The methionine that begins the target, a bacterial DUF177 domain-containing protein, lay at one edge of the binding site, heading a loop whose backbone was available for hydrogen bonding. The binder was a 125-residue nanobody, numbered here sequentially along its chain rather than by an antibody scheme. All structures and outcomes were computed, not measured, with each design judged at its predicted interface.

Target sequence: MLSLANIDISEIAEKEIAISGQIDPEEKQVALLLRDVNLLIQKPIDFHVELEGMGHGRIELSGWLRAEIQLECCHCLSLFDYPVEKDFIVDYLPAIKGNDEPGSLEITTDDIYVNNYTGNTLNILEEYCAQLVLAVPMMPRCHEECKGLCSQCGQNLNIKKCSCVSPQILEGEGKFSAISYRLSADS

Starting nanobody: QVQLVESGGGSVQAGGSLRLSCAASGSVSRLVAMGWFRQAPGKEREGVAALSFLFERAYYADSVKGRFTVSLDNAKNTVYLQMNSLKPEDTALYYCAAAYSYNNDILSPEQYDYWGQGTQVTVSA

Backbone model:
Amino acid sequence: MLSLANIDISEIAEKEIAISGQIDPEEKQVALLLRDVNLLIQKPIDFHVELEGMGHGRIELSGWLRAEIQLECCHCLSLFDYPVEKDFIVDYLPAIKGNDEPGSLEITTDDIYVNNYTGNTLNILEEYCAQLVLAVPMMPRCHEECKGLCSQCGQNLNIKKCSCVSPQILEGEGKFSAISYRLSADS
Amino acid sequence: QVQLVESGGGSVQAGGSLRLSCAASGSVSRLVAMGWFRQAPGKEREGVAALSFLFERAYYADSVKGRFTVSLDNAKNTVYLQMNSLKPEDTALYYCAAAYSYNNDILSPEQYDYWGQGTQVTVSA
């Protein structure tokens, strides 16, 4: 029986593997793999994977994922839906002692990755979770023109204007910027 | 392919239990799912319970949740359906099915490539 978390490498050597389906984000293995990441995923993740042996233990994964995730806007803190559409290639290489360098899933070109493995199995489910995390922007915004929160009262400025006064900005030694005055609702 | 042999069908009174077995043989190493389906006279074939091997997870039709349990003996390549608290409406010909891929609903018969001959389950009032 074929398990995404435990694909036998000998099966790939005999014949290419191609799988399509949907990953359930509430599935135990998925939830465990994503436990340290602040992602809200309420819909199934569509995926396709092709695995091919390339000789000498090298395995090529060609795949894509399509997901809809909820992110928190870094400006106004509102939750918003973020579509993920990612196509990628992963080269799996047998591990060599000292080949695990800090901070790298090695990226050779855009959307081409190198990953090391040990033993006789691959965890493709882990790879798809990693690729989903990689698709999350570092500074998510609900939209490009997000006004954010007022620094004084915390009001979401996309919903309602506030009448707070902005802090003064200092320009170098000996110069000062004027403090902004409050805007009234009739301005 | 894959050959599927069902067993364990029979007659039982309402409230009783039966355990169905489906032994898989042939090219089983690439199977991604096995499921149980049923067809009552004059009705369409419907999904009852299935195992996804890809995600190591069981799926159930709403009509059987809490009463039926699907399981795998990986050493024997055999999937079981434990049917408890049987009702007359569970009377049907039960089929085992296997697939090398599924894209959407694991309980949809269209997702399955290989089928057994079926085993009859009859539940009397």

In the starting model, the binder's V28, L31 and L54 paired backbone to backbone with the target's M1, L2 and L4. Binder R30 reached target E11, K15 and E16, F55 lay against a largely hydrophobic patch, and R57 formed a salt bridge with target D24. Each variant was built on, and compared with, the best design so far, termed the working design.

In the computational screen, N to L at position 104 in CDR3 was predicted to strengthen binding. The asparagine had only grazed the target's Q22, whereas leucine settled against D24 and P44, and binder L72 gained contact with target M1. A nonpolar side chain probably suited the proline ring better than an amide did. This variant became the working design, in which R57 paired with target E27.

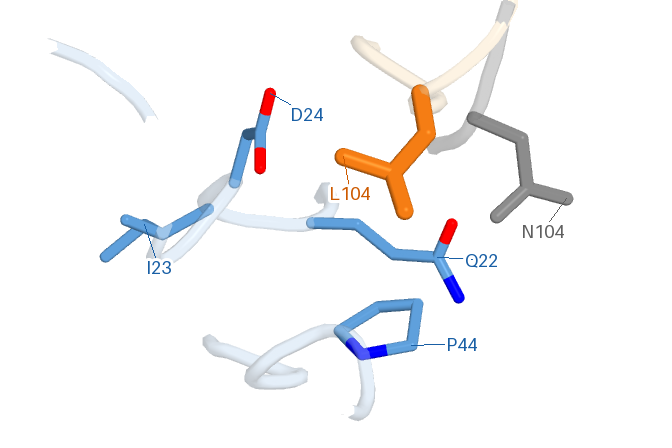
N to L at position 104 near target Q22, D24 and P44, with the old side chain gray, the new one orange and target residues blue. Only one of the repeated predictions is pictured each time, with dashes for its possible hydrogen bonds; the text counts only contacts that most of the models share.

The variant carrying F to Y at position 53 and L to F at position 54, both in CDR2, fell far below the working design in predicted binding. F53 had rested on the target's M1, and L54 among L2, L4 and I19. Both substitutions added bulk, but the variant could not be placed reliably, and their effects could not be separated.

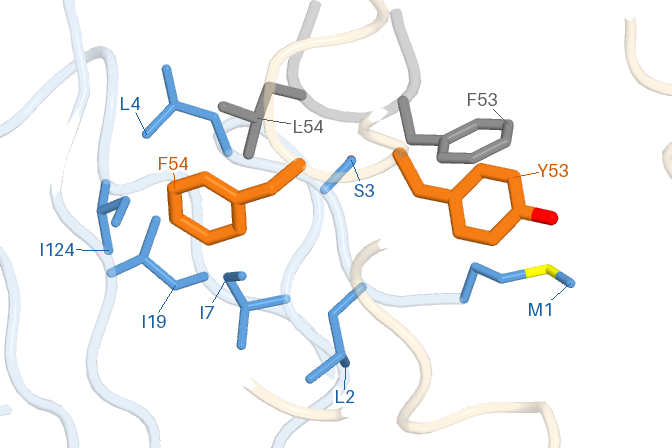
F to Y at position 53 and L to F at position 54, with target M1, L2, L4 and I19.

After M to E at position 34 in CDR1 and F to Q at position 55 in CDR2, the binder showed a large loss in computed affinity. M34 had scarcely reached the target's M1, while F55 had covered L4, I23, E27 and L125. No dependable pose emerged. Either a polar amide on that patch or a new charge at a normally inward-facing position could have been responsible.

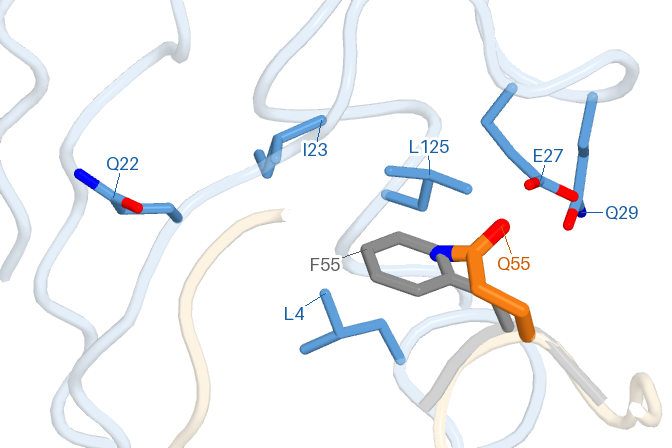
F to Q at position 55, with target L4, I23, E27 and L125.

On its own, L to F at position 54 was predicted to weaken binding greatly. The leucine had combined backbone hydrogen bonds to the target's L2 and L4 with side-chain contacts to those residues and I19. Although the variant's pose was uncertain, a rigid ring plausibly fitted this space poorly. This substitution could therefore have accounted for the earlier loss without any contribution from Y53.

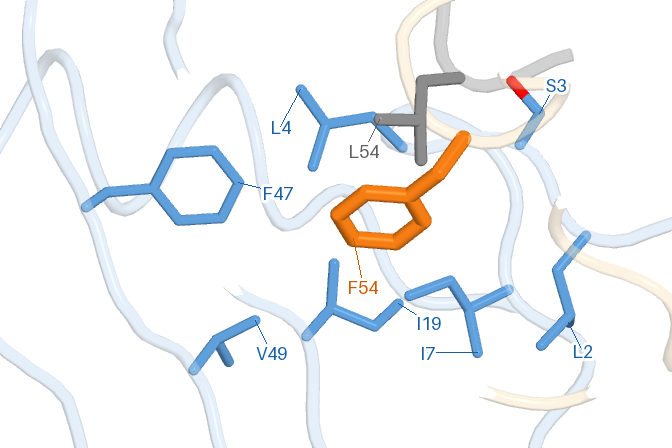
L to F at position 54, with target L2, L4 and I19.

With L to P at position 31 in CDR1, the modelled binder badly underperformed the working design. L31 had lain against the target's M1 and hydrogen bonded to the backbone of L2. Proline lacks an amide hydrogen and restricts the main chain, so it may have disrupted this pairing, though no reliable pose was available to show it.

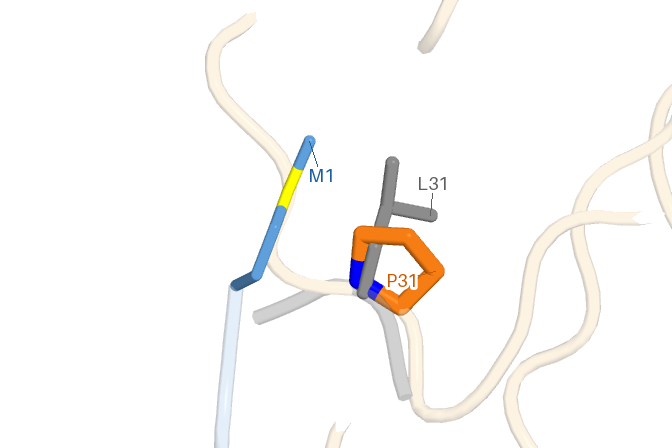
L to P at position 31, beside target M1.

Following F to I at position 55 and R to K at position 57, expected affinity declined. Isoleucine offered less surface than the ring that had spanned the target's L4, I23 and L125, and lysine kept the charge but lost the guanidinium group that had met E27. The pose was unresolved, and neither substitution could be singled out.

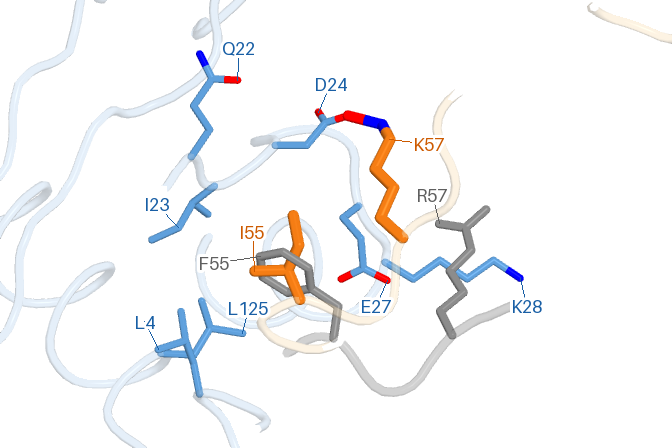
F to I at position 55 and R to K at position 57, with target L4, I23, E27 and L125.

The substitution F to H at position 55 was predicted to weaken binding sharply. Histidine retained a flat ring, but a smaller and more polar one, presumably a poor partner for the target's L4, I23 and L125. Its own contacts could not be established.

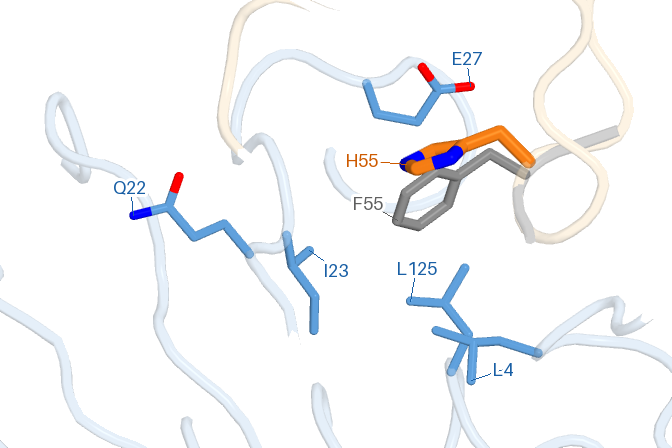
F to H at position 55, with target L4, I23, E27 and L125.

Carrying R to Y at position 30 in CDR1, the binder trailed the working design by a wide margin in predicted binding. The arginine had hydrogen bonded to the backbone of the target's K15 and E16 and leaned on K15 and I17. The variant had no trustworthy placement, but tyrosine probably could not reproduce the hydrogen bonding of a long, flexible, positively charged side chain.

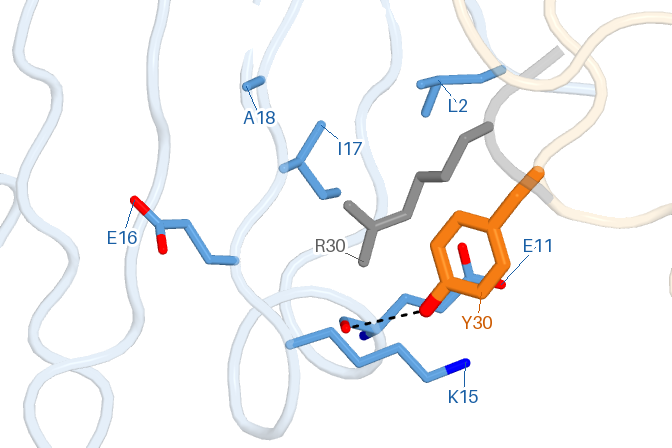
R to Y at position 30, with target K15, E16 and I17.

After V to T at position 28 in CDR1, computed affinity was about level with that of the working design. Both residues made the same backbone hydrogen bond to the target's M1, which likely explained why a polar side chain of similar shape was tolerated. The working design kept its valine.

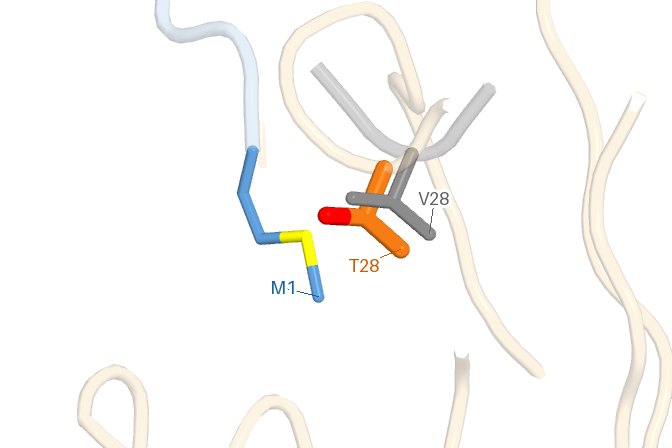
V to T at position 28, beside target M1.

In the screen, L to T at position 104 was predicted to weaken binding. Threonine still met the target's D24 and P44 and also touched Q22, so the list of contacts alone did not explain the decline. Leucine's larger nonpolar surface may have made the better fit.

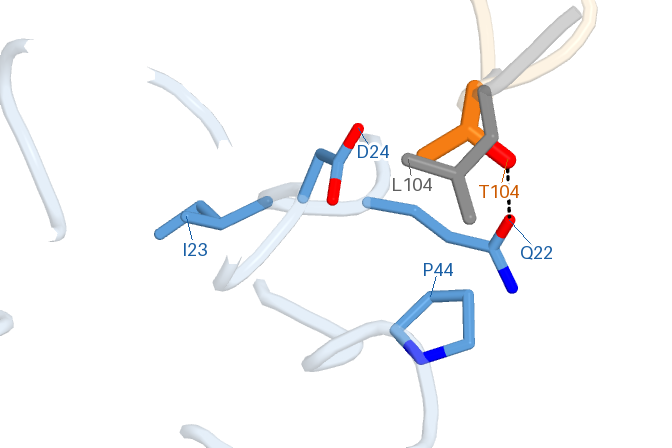
L to T at position 104, with target Q22, D24 and P44.

The variant with F to W at position 55 underperformed the working design in modelled binding. Tryptophan preserved aromatic character, yet could not be positioned with confidence on the patch formed by the target's L4, I23, E27 and L125. Its double ring may have been too large, suggesting that shape mattered alongside hydrophobicity.

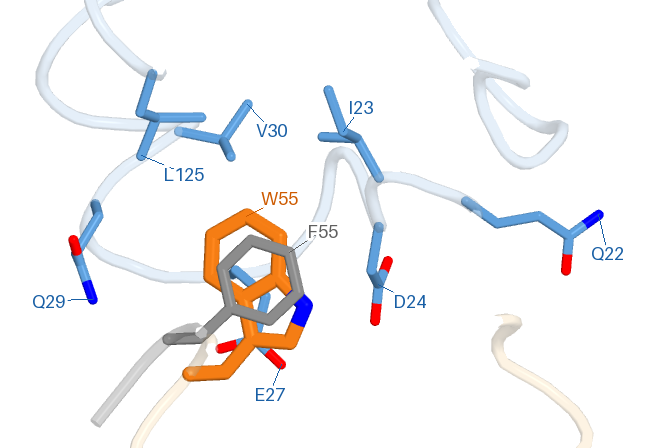
F to W at position 55, with target I23, E27 and L125.

After V to I at position 28 and L to S at position 104, predicted affinity dropped steeply, and the binding geometry was uncertain. V28 had engaged the target's M1 through its backbone, whereas L104 had used its side chain against D24 and P44. The result with threonine at 104 made serine the likelier cause, but isoleucine was not tested alone.

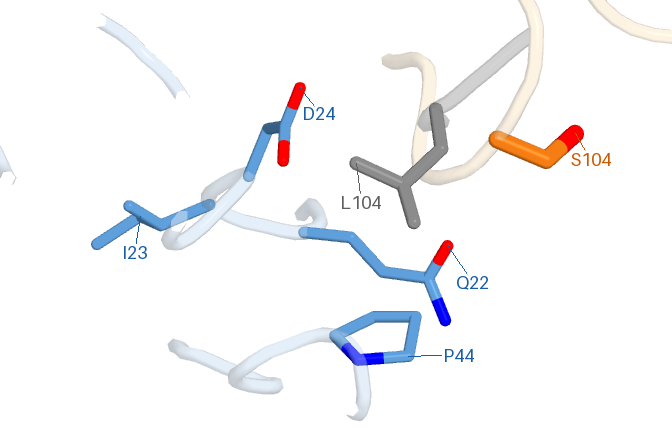
L to S at position 104, with target Q22, D24 and P44.

The substitution R to S at position 30 was predicted to weaken binding severely. Serine can donate a hydrogen bond, but was probably too short to reach the target's K15 and E16 backbone or to cover I17 as arginine had. The model gave no firm pose to confirm this.

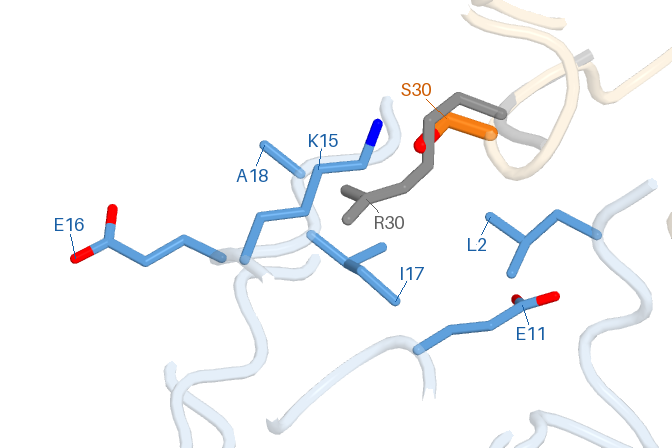
R to S at position 30, with target K15, E16 and I17.

A binder bearing S to M at position 29 and R to K at position 30 ranked far beneath the working design in computed binding and lacked a credible pose. S29 had hydrogen bonded to the backbone of the target's M1. Lysine preserved the charge of R30 without its branched set of hydrogen-bond donors, hinting that charge alone was insufficient, although the methionine might equally have been at fault.

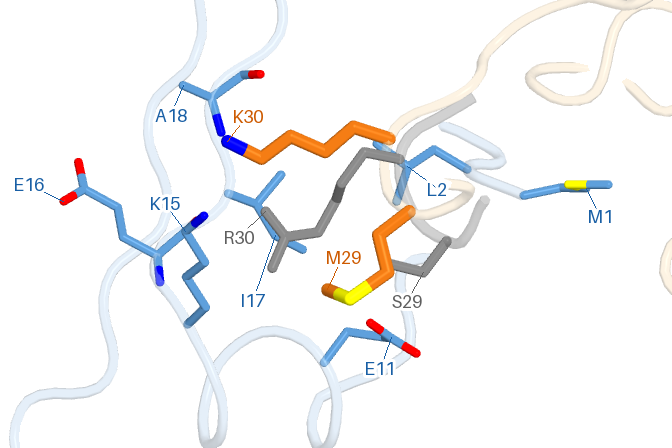
S to M at position 29 and R to K at position 30, with target M1, K15 and E16.

After S to T at position 101 and N to Y at position 103, both in CDR3, the binder showed a large gain in predicted affinity. The original residues had only brushed the target's S20 and Q22, whereas T101 now rested on S20 and Y103 on Q22. The added methyl group and ring probably improved coverage of this strand, though their shares were unknown. Binder R30 lost its hydrogen bond to target E16. Both substitutions were carried into the working design.

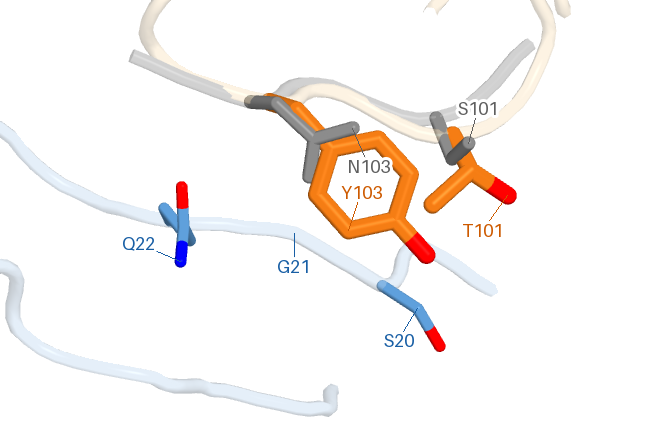
S to T at position 101 and N to Y at position 103, with target S20, G21 and Q22.

Together, R to G at position 57 and Y to L at position 102 in CDR3 were predicted to weaken binding greatly. Glycine gave up the salt bridge to the target's E27, and L102 merely skimmed the strand where Y102 had made backbone hydrogen bonds with S20 and Q22. Binder S29, R30 and T101 also lost contacts with target M1, L2 and S20, respectively. The interface appeared to loosen broadly, with neither substitution isolated as the cause.

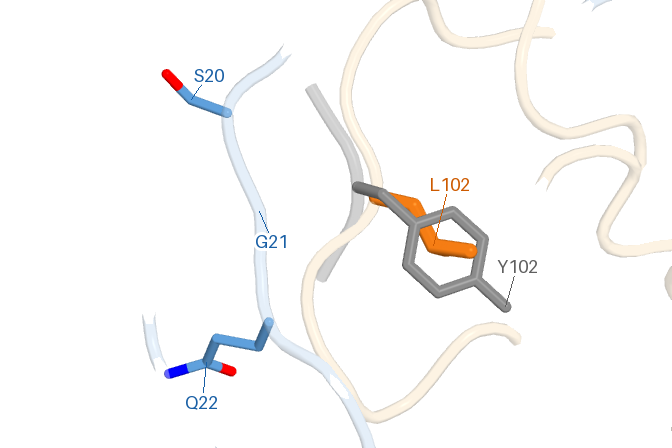
Y to L at position 102, with target S20, G21 and Q22.

Carrying F to I at position 55, this time with R57 intact, the binder fell well short of the working design in predicted binding, a large loss. No secure pose was found. Branched isoleucine apparently could not replace the flat ring over the target's L4, I23 and L125, so hydrophobicity alone seemed inadequate.

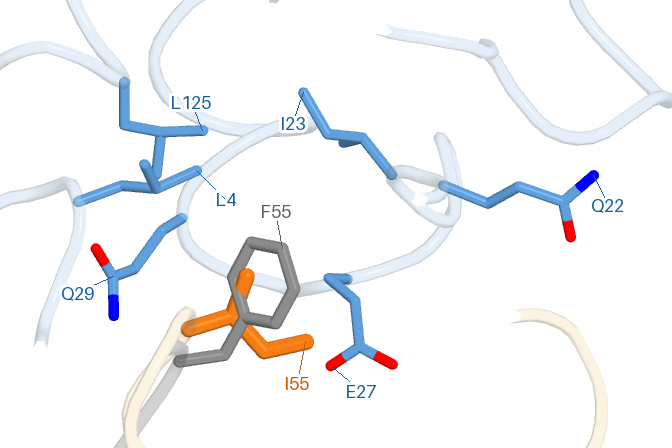
F to I at position 55, with target L4, I23, E27 and L125.

The best design overall thus carried T101, Y103 and L104. It was predicted to bind far better than the starting nanobody, with moderate confidence in its modelled interface.

Final sequence: QVQLVESGGGSVQAGGSLRLSCAASGSVSRLVAMGWFRQAPGKEREGVAALSFLFERAYYADSVKGRFTVSLDNAKNTVYLQMNSLKPEDTALYYCAAAYTYYLDILSPEQYDYWGQGTQVTVSA

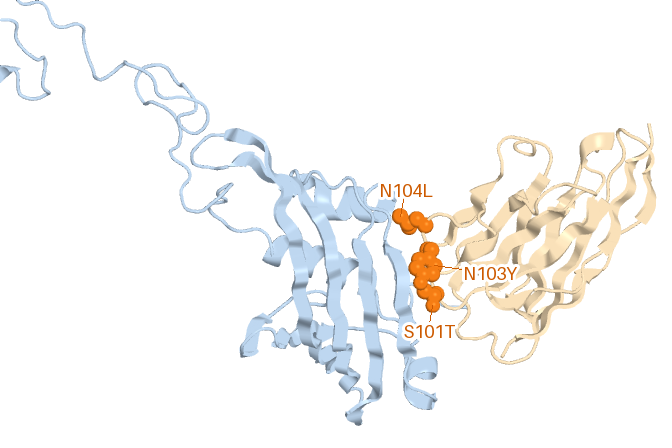
The final complex, with the target pale blue, the binder pale orange and side chains that differ from the start shown as orange spheres.

The predictions favored a binder that paired backbone with two stretches of the target: M1 to L4, through binder positions 28, 29, 31 and 54, and S20 to Q22, through position 102. They favored arginine at 30 for the target's E11 and K15 backbone, leucine at 54 among L2, L4 and I19, and phenylalanine at 55 over L4, I23 and L125. Arginine at 57 supplied a salt bridge to target E27, although its value was never isolated. In CDR3, fuller side chains were preferred, with threonine at 101 and tyrosine at 103 jointly covering the target strand and leucine at 104 meeting P44. Position 28 accepted valine or threonine. The models argued against proline at 31, a ring at 54, small polar residues at 104, and every replacement tried at 30 or 55.